Designing a minibinder against Tepidicaulis aldehyde ferredoxin oxidoreductase

The target is aldehyde ferredoxin oxidoreductase from Tepidicaulis, possibly a single domain of it.

Target sequence: MKKFTFYEVKIEEIEPGIVVTDYGSQLVTPVLLADLLDRLAREWGDTKIAMLTIAPSATEMGKFTSVVEEKNASGFIIASAVLASNQLQRELIRVVHGQKQTAHPRRIFEDKEEAIAWLREELHGR

Starting binder sequence: NSEEEAERILEQLIEYFEENPEMLREFLEAERNGEEFDFDDDDDEFYDGDDEEYRRRQRYRIFRVAQLAKRQYPRASRRFLRRLQ

All structures and binding effects described here are computed predictions, not laboratory measurements.

1. What does V65K, in helix 3, do to the starting binder? Prediction: The variant ranks lower, so the start remains the working design. Binder V65 rests against target E91, and a lysine might seem a natural partner for that acid. Yet the variant cannot be placed reliably on the target, suggesting that this spot suits a compact side chain better than a long, charged one.

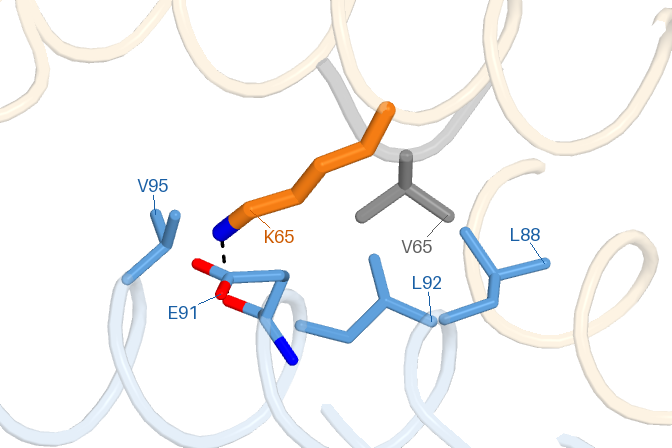
Binder mutation V65K, with the old side chain gray, the new one orange and target L88, E91, L92 and V95 blue. Dashes in these pictures mark polar contacts in a single prediction; the discussion ignores those that don't recur across predictions.

2. How does the binder fare with Y54A/R61L/A69P, all in helix 3? Prediction: It is expected to bind worse, and the mutations are dropped. In the working design, binder Y54 lies against target K63, G98 and K100, binder R61 against target R94 and Q99, and binder A69 against target L88. The variant has no dependable pose. Losing an aromatic ring, losing arginine's hydrogen bond to target Q99 and putting proline in a helix could each contribute.

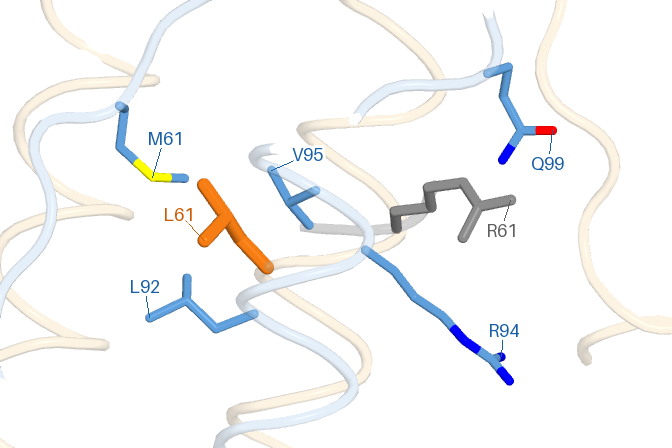
R61L, with the variant laid onto the earlier pose, near target M61, L92, R94, V95 and Q99.

3. What happens with A69P alone? Prediction: This variant ranks lower and is set aside. Alanine fits against target L88, whereas proline leaves the binding pose uncertain. Proline lacks the backbone hydrogen needed for regular helical bonding, so it probably distorts this part of helix 3.

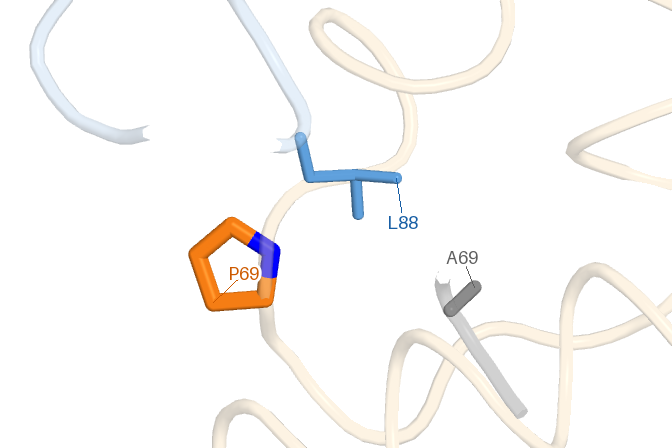
A69P, with the variant laid onto the earlier pose, beside target L88.

4. Does E5D, in helix 1, change the ranking? Prediction: The ranking is about the same, and the working design keeps E5. The shorter aspartate gives up a hydrogen bond to target S85 and only grazes target N86, so that bond seems to contribute little.

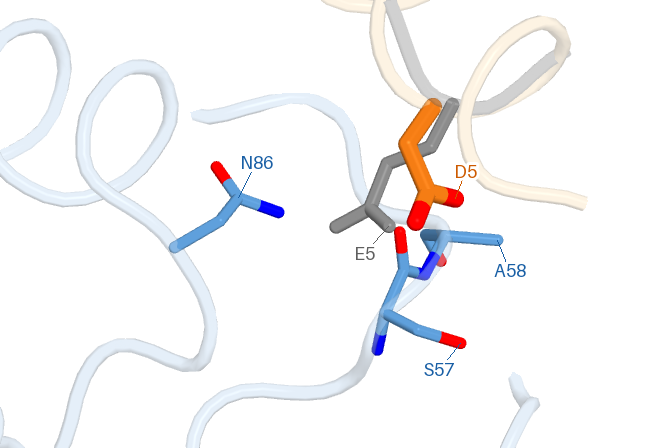
E5D, with the old binder laid onto the new pose, near target S57, A58 and N86.

5. What follows from G49V, in the loop before helix 3? Prediction: The variant is predicted to bind better and becomes the working design. Both residues merely brush target K100, so direct contact does not explain the gain. Elsewhere, binder F46 gains target T102, binder Q12 trades target A58 for M61, and the salt bridge to target R94 passes from binder D44 to D43. Valine may hold the loop in a useful shape better than flexible glycine does.

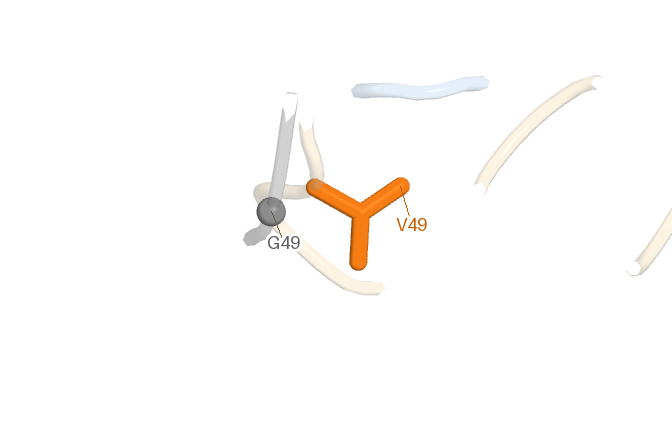
G49V, with the old binder laid onto the new pose and no target residue near enough to draw.

6. Where does L13I/E19R/Q58R, spanning helices 1 and 3, rank? Prediction: Lower than the working design, which stands. Binder L13 loses its close fit with target M61 on becoming isoleucine. Reversing the charge of binder E19 removes a salt bridge to target K63, and replacing binder Q58 removes a hydrogen bond to the backbone of target V95. The new residues make only glancing contacts, and their effects cannot be separated.

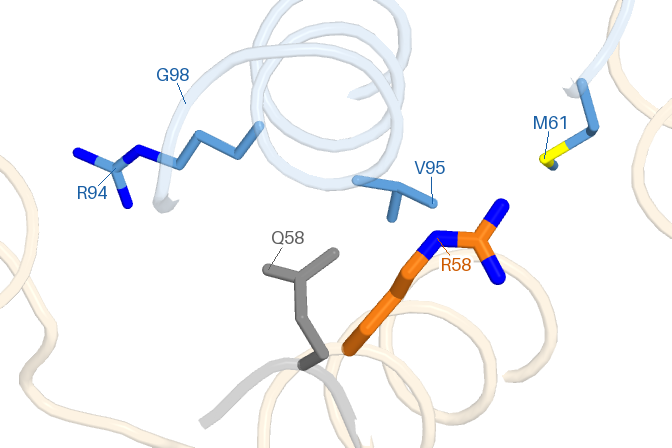
Q58R with target M61, R94, V95 and G98.

7. How does Y47F/Y54N/R61V, in the loop and helix 3, compare? Prediction: It ranks far lower and is discarded. Before mutation, binder Y47 skims target Q99 to Q101, binder Y54 covers target G98 to K100, and binder R61 leans on target R94 and V95. Afterwards, no reliable pose emerges. Shrinking binder residues 54 and 61 may remove too much contact surface, though no mutation is isolated.

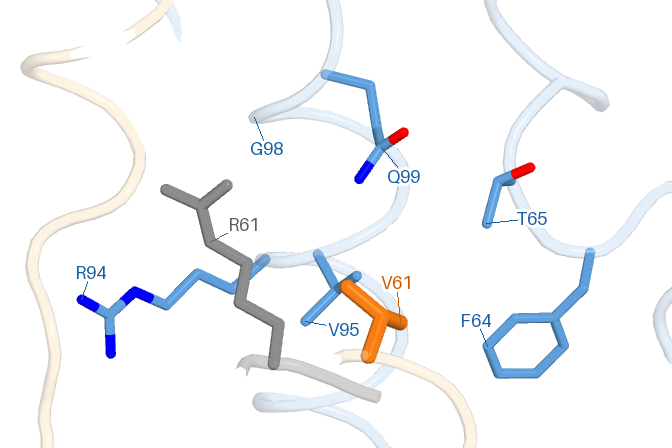
R61V with target F64, T65, R94, V95, G98 and Q99.

8. What is the effect of L13V in helix 1? Prediction: The variant is predicted to bind worse, so L13 stays. Leucine sits against target M61, which valine hardly reaches, and binder F46 also loses target T102. Leucine's extra length probably helps it meet the target's nonpolar surface.

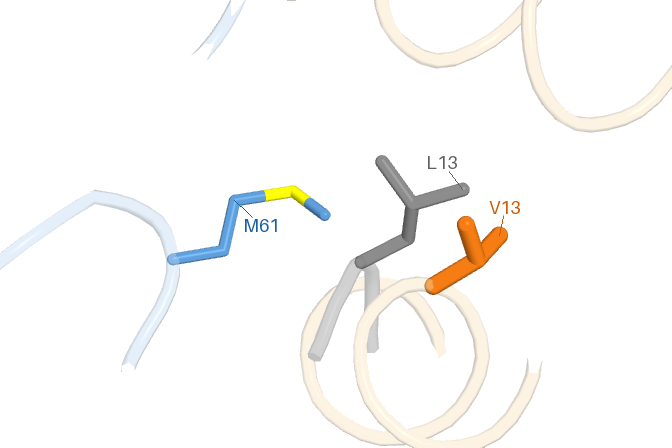
L13V beside target M61.

9. How does the binder respond to E19D in helix 1? Prediction: Its rank is essentially unchanged, and the mutation is not kept. Aspartate retains the charge but loses the salt bridge to target K63 and finds no lasting partner. That bridge appears dispensable, as is common for charge pairs exposed to water.

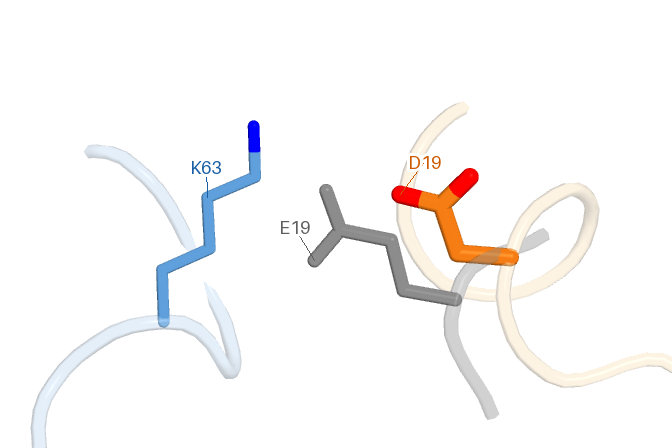
E19D, with the old binder laid onto the new pose, near target K63.

10. What comes of L68V in helix 3? Prediction: The variant ranks higher, and L68V joins G49V in the working design. Valine keeps leucine's contacts with target Q87 and L88, while binder Q12 gains target L92 and binder Y16 gains target V95. The smaller side chain may let helix 1 settle closer to the nonpolar face of the target's helix.

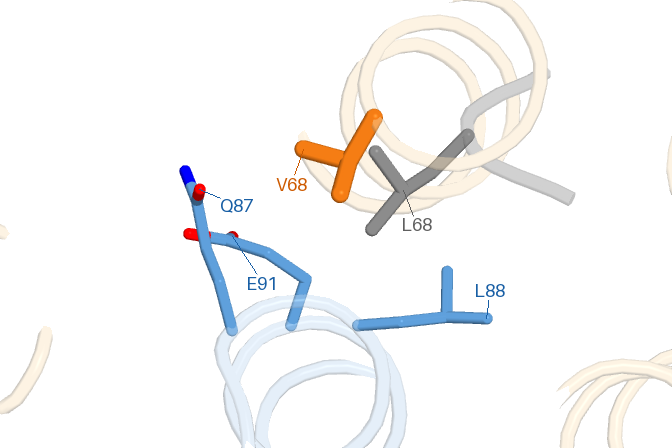
L68V with target Q87, L88 and E91.

11. Where does A6G, in helix 1, leave the binder? Prediction: It is expected to bind far worse, and A6 is retained. Either residue only grazes target L88, and binder E45 even gains target R107, so the contacts do not explain the drop. Glycine's flexibility may destabilize the helix.

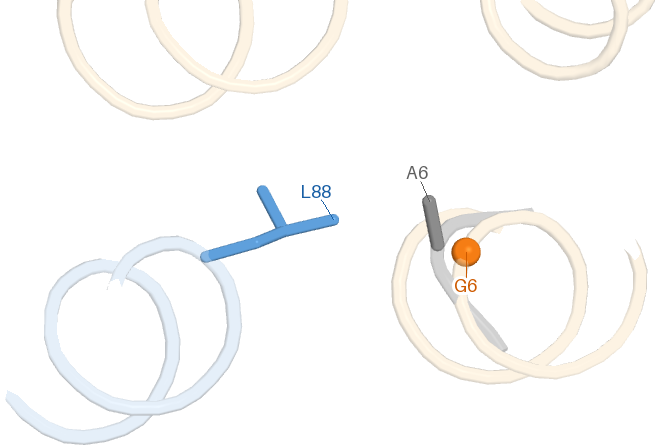
A6G beside target L88.

12. What does R61I do in helix 3? Prediction: The variant ranks far lower and is dropped. Isoleucine keeps contact with target R94 and adds V95, but binder Q58 loses its hydrogen bond to the V95 backbone. Binder Q12 and Y16 also let go of target L92 and V95, respectively. Arginine's long, flexible side chain may permit a better overall fit, despite lying beside another positive charge.

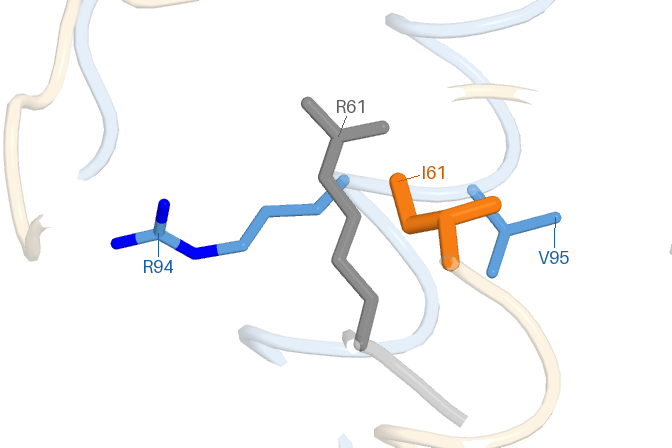
R61I with target R94 and V95.

13. How does E26D/D48E/F63D, in helix 2, the loop and helix 3, perform? Prediction: It is predicted to bind better, and all three mutations enter the working design. Binder positions 26 and 63 have no stable target contact before or after. The longer binder E48 settles against target Q101, binder F46 gains target A103, and the backbone of binder Y47 hydrogen-bonds with target T102. Closer loop pairing plausibly explains the gain, but no single mutation can be credited.

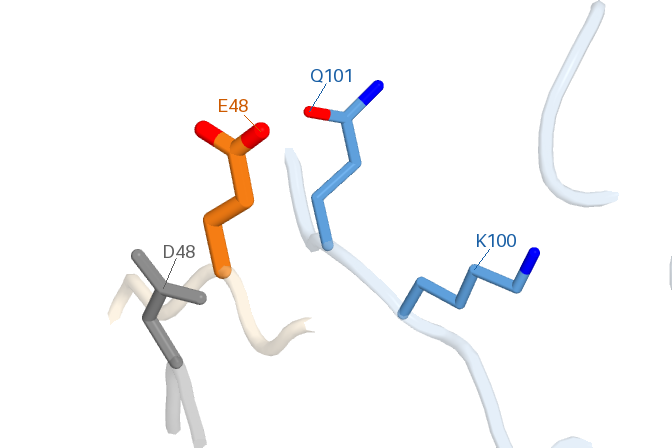
D48E with target K100 and Q101.

14. What is the result of A69V in helix 3? Prediction: The variant ranks lower, so alanine stays. Valine makes fuller contact with target L88, but binder I9 loses target Q89. With proline also disfavored here, the position seems to prefer a small residue that readily forms a helix.

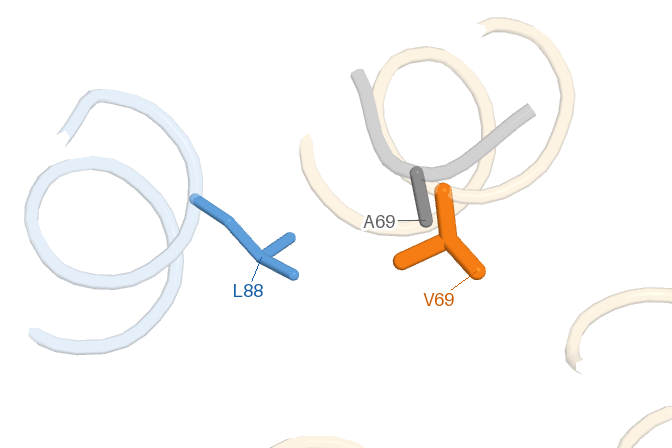
A69V beside target L88.

15. What happens when helix 3 carries Q58I/R61Y/I62W? Prediction: The variant is predicted to bind far worse and is rejected. Binder Q58 and I62 both engage target V95, while their replacements hold no lasting contact. Binder Y61 hydrogen-bonds to target E91, the binder shifts, and its Y47 loses backbone pairing with target T102. The bulky rings may force this rearrangement, and new helix 1 contacts with target L88 and V95 do not compensate.

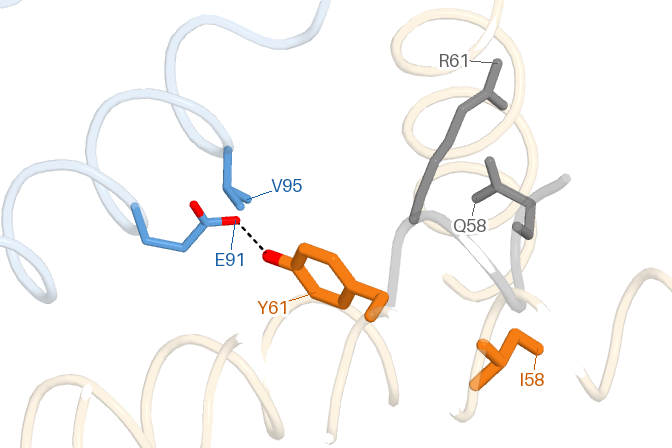
R61Y and Q58I, with the old binder laid onto the new pose, near target E91 and V95.

16. How does L10Y, in helix 1, compare with the working design? Prediction: It ranks far lower and is not adopted. Neither residue does more than brush target L88. In the binder's loop, however, D44 and E45 gain target I108 and R107, respectively, while binder F46 loses target A103 and binder Y47 loses its hydrogen bonds to target T102. The larger ring may disturb the binder's own packing and so displace the loop.

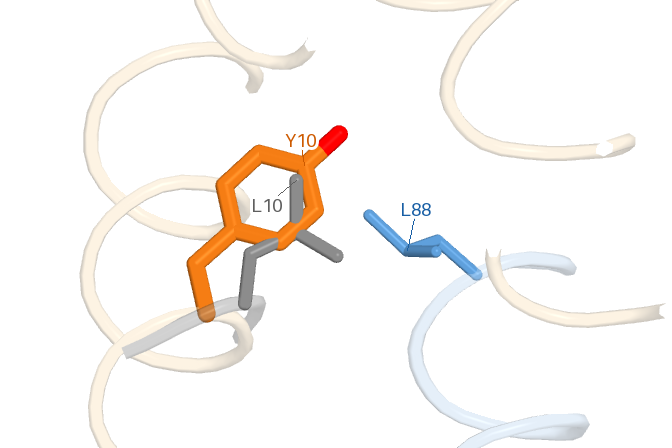
L10Y beside target L88.

17. What about E45D/Q58E/V65N, in the loop and helix 3? Prediction: Far worse binding is expected, and the working design stands. Binder E45 bonds through its backbone to target T102, binder Q58 bonds to the backbone of target V95, and binder V65 meets target E91. The variant has no trustworthy pose. Glutamate cannot donate a hydrogen bond as glutamine does, and asparagine makes position 65 polar, but the cause remains unresolved.

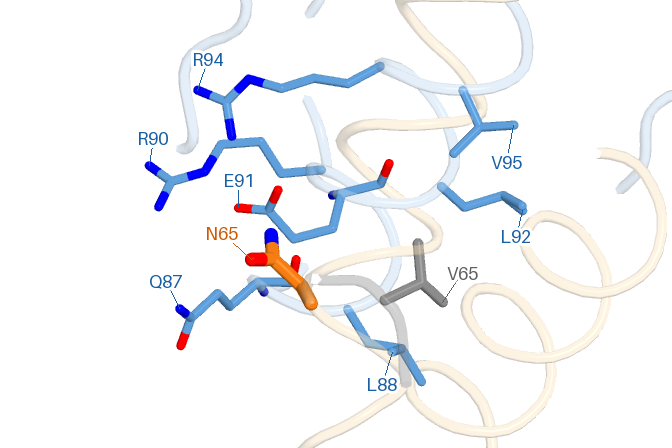
V65N, with the variant laid onto the earlier pose, near target Q87, L88, R90, E91, L92, R94 and V95.

18. Where does L13V/F46R/R61E, spread over helix 1, the loop and helix 3, rank? Prediction: Far lower, so none of it is kept. Binder F46 lies along target T102 to P105, whereas arginine finds no steady partner, and binder Y47 and V49 lose backbone pairing with target T102 and K100. Binder residue 13 still skims target L92, and binder E61 still meets target R94 and V95. Losing the ring may loosen the loop, although the other mutations could share the blame.

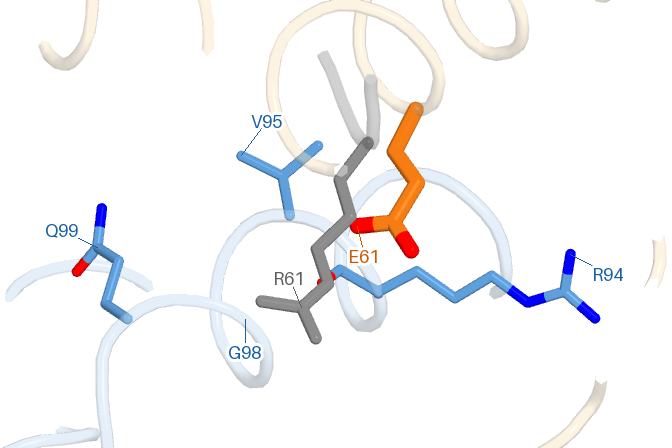
R61E with target R94, V95, G98 and Q99.

19. What does Y54F do in helix 3? Prediction: The variant ranks about level with the working design, which keeps Y54. Phenylalanine still covers target G98, Q99 and K100, but cannot hydrogen-bond to the G98 backbone. Binder Q12 also loses its bond to the backbone of target T59. The ring appears to matter more than either bond.

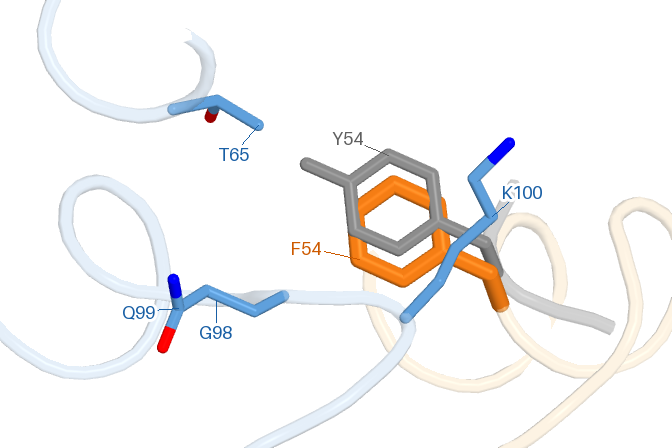
Y54F with target T65, G98, Q99 and K100.

The best design overall is variant 13, which carries E26D/D48E/G49V/F63D/L68V. It is predicted to bind far better than the start, and its interface is modelled with confidence.

Final binder sequence: NSEEEAERILEQLIEYFEENPEMLRDFLEAERNGEEFDFDDDDDEFYEVDDEEYRRRQRYRIDRVAQVAKRQYPRASRRFLRRLQ

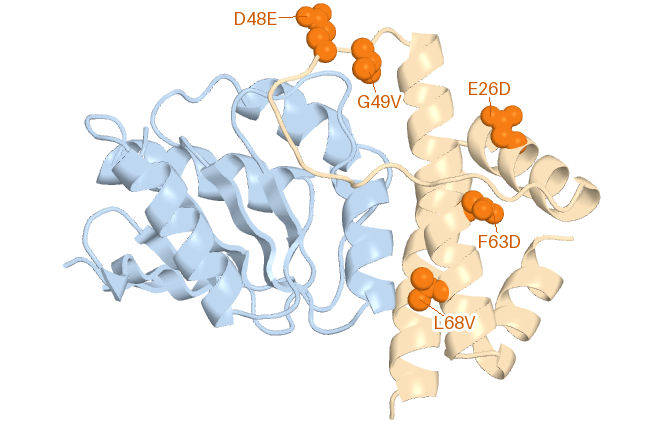
The final complex, with the target pale blue, the binder pale orange and side chains that differ from the start as orange spheres.

The predictions favor a binder that covers the target's helix from Q87 to V95 with closely fitting, mostly nonpolar side chains. Binder I9 meets target L88 and L92, binder Y16 and I62 meet target V95, and binder Q12 and Y16 also cover target M61. Compact valines suit binder positions 65 and 68, against target E91 and L88. Among the residues tried, the binder does best with leucine at 13, arginine at 61 and a glutamine at 58 that hydrogen-bonds to the backbone of target V95.

They also favor following the target's loop from G98 to P105. Binder Y47 and V49 pair backbone to backbone with target T102 and K100, flanked by aromatic rings at binder positions 46 and 54. Binder E48 rests on target Q101, and binder D51 forms a salt bridge with target K100.

The predictions argue against swapping the binder's helical alanines for glycine at 6 or proline or valine at 69, and against tyrosine at 10, isoleucine at 61 or lysine at 65. Shortening the acids at binder positions 5 and 19 matters little, and an added local contact is no advantage when it costs the fit elsewhere.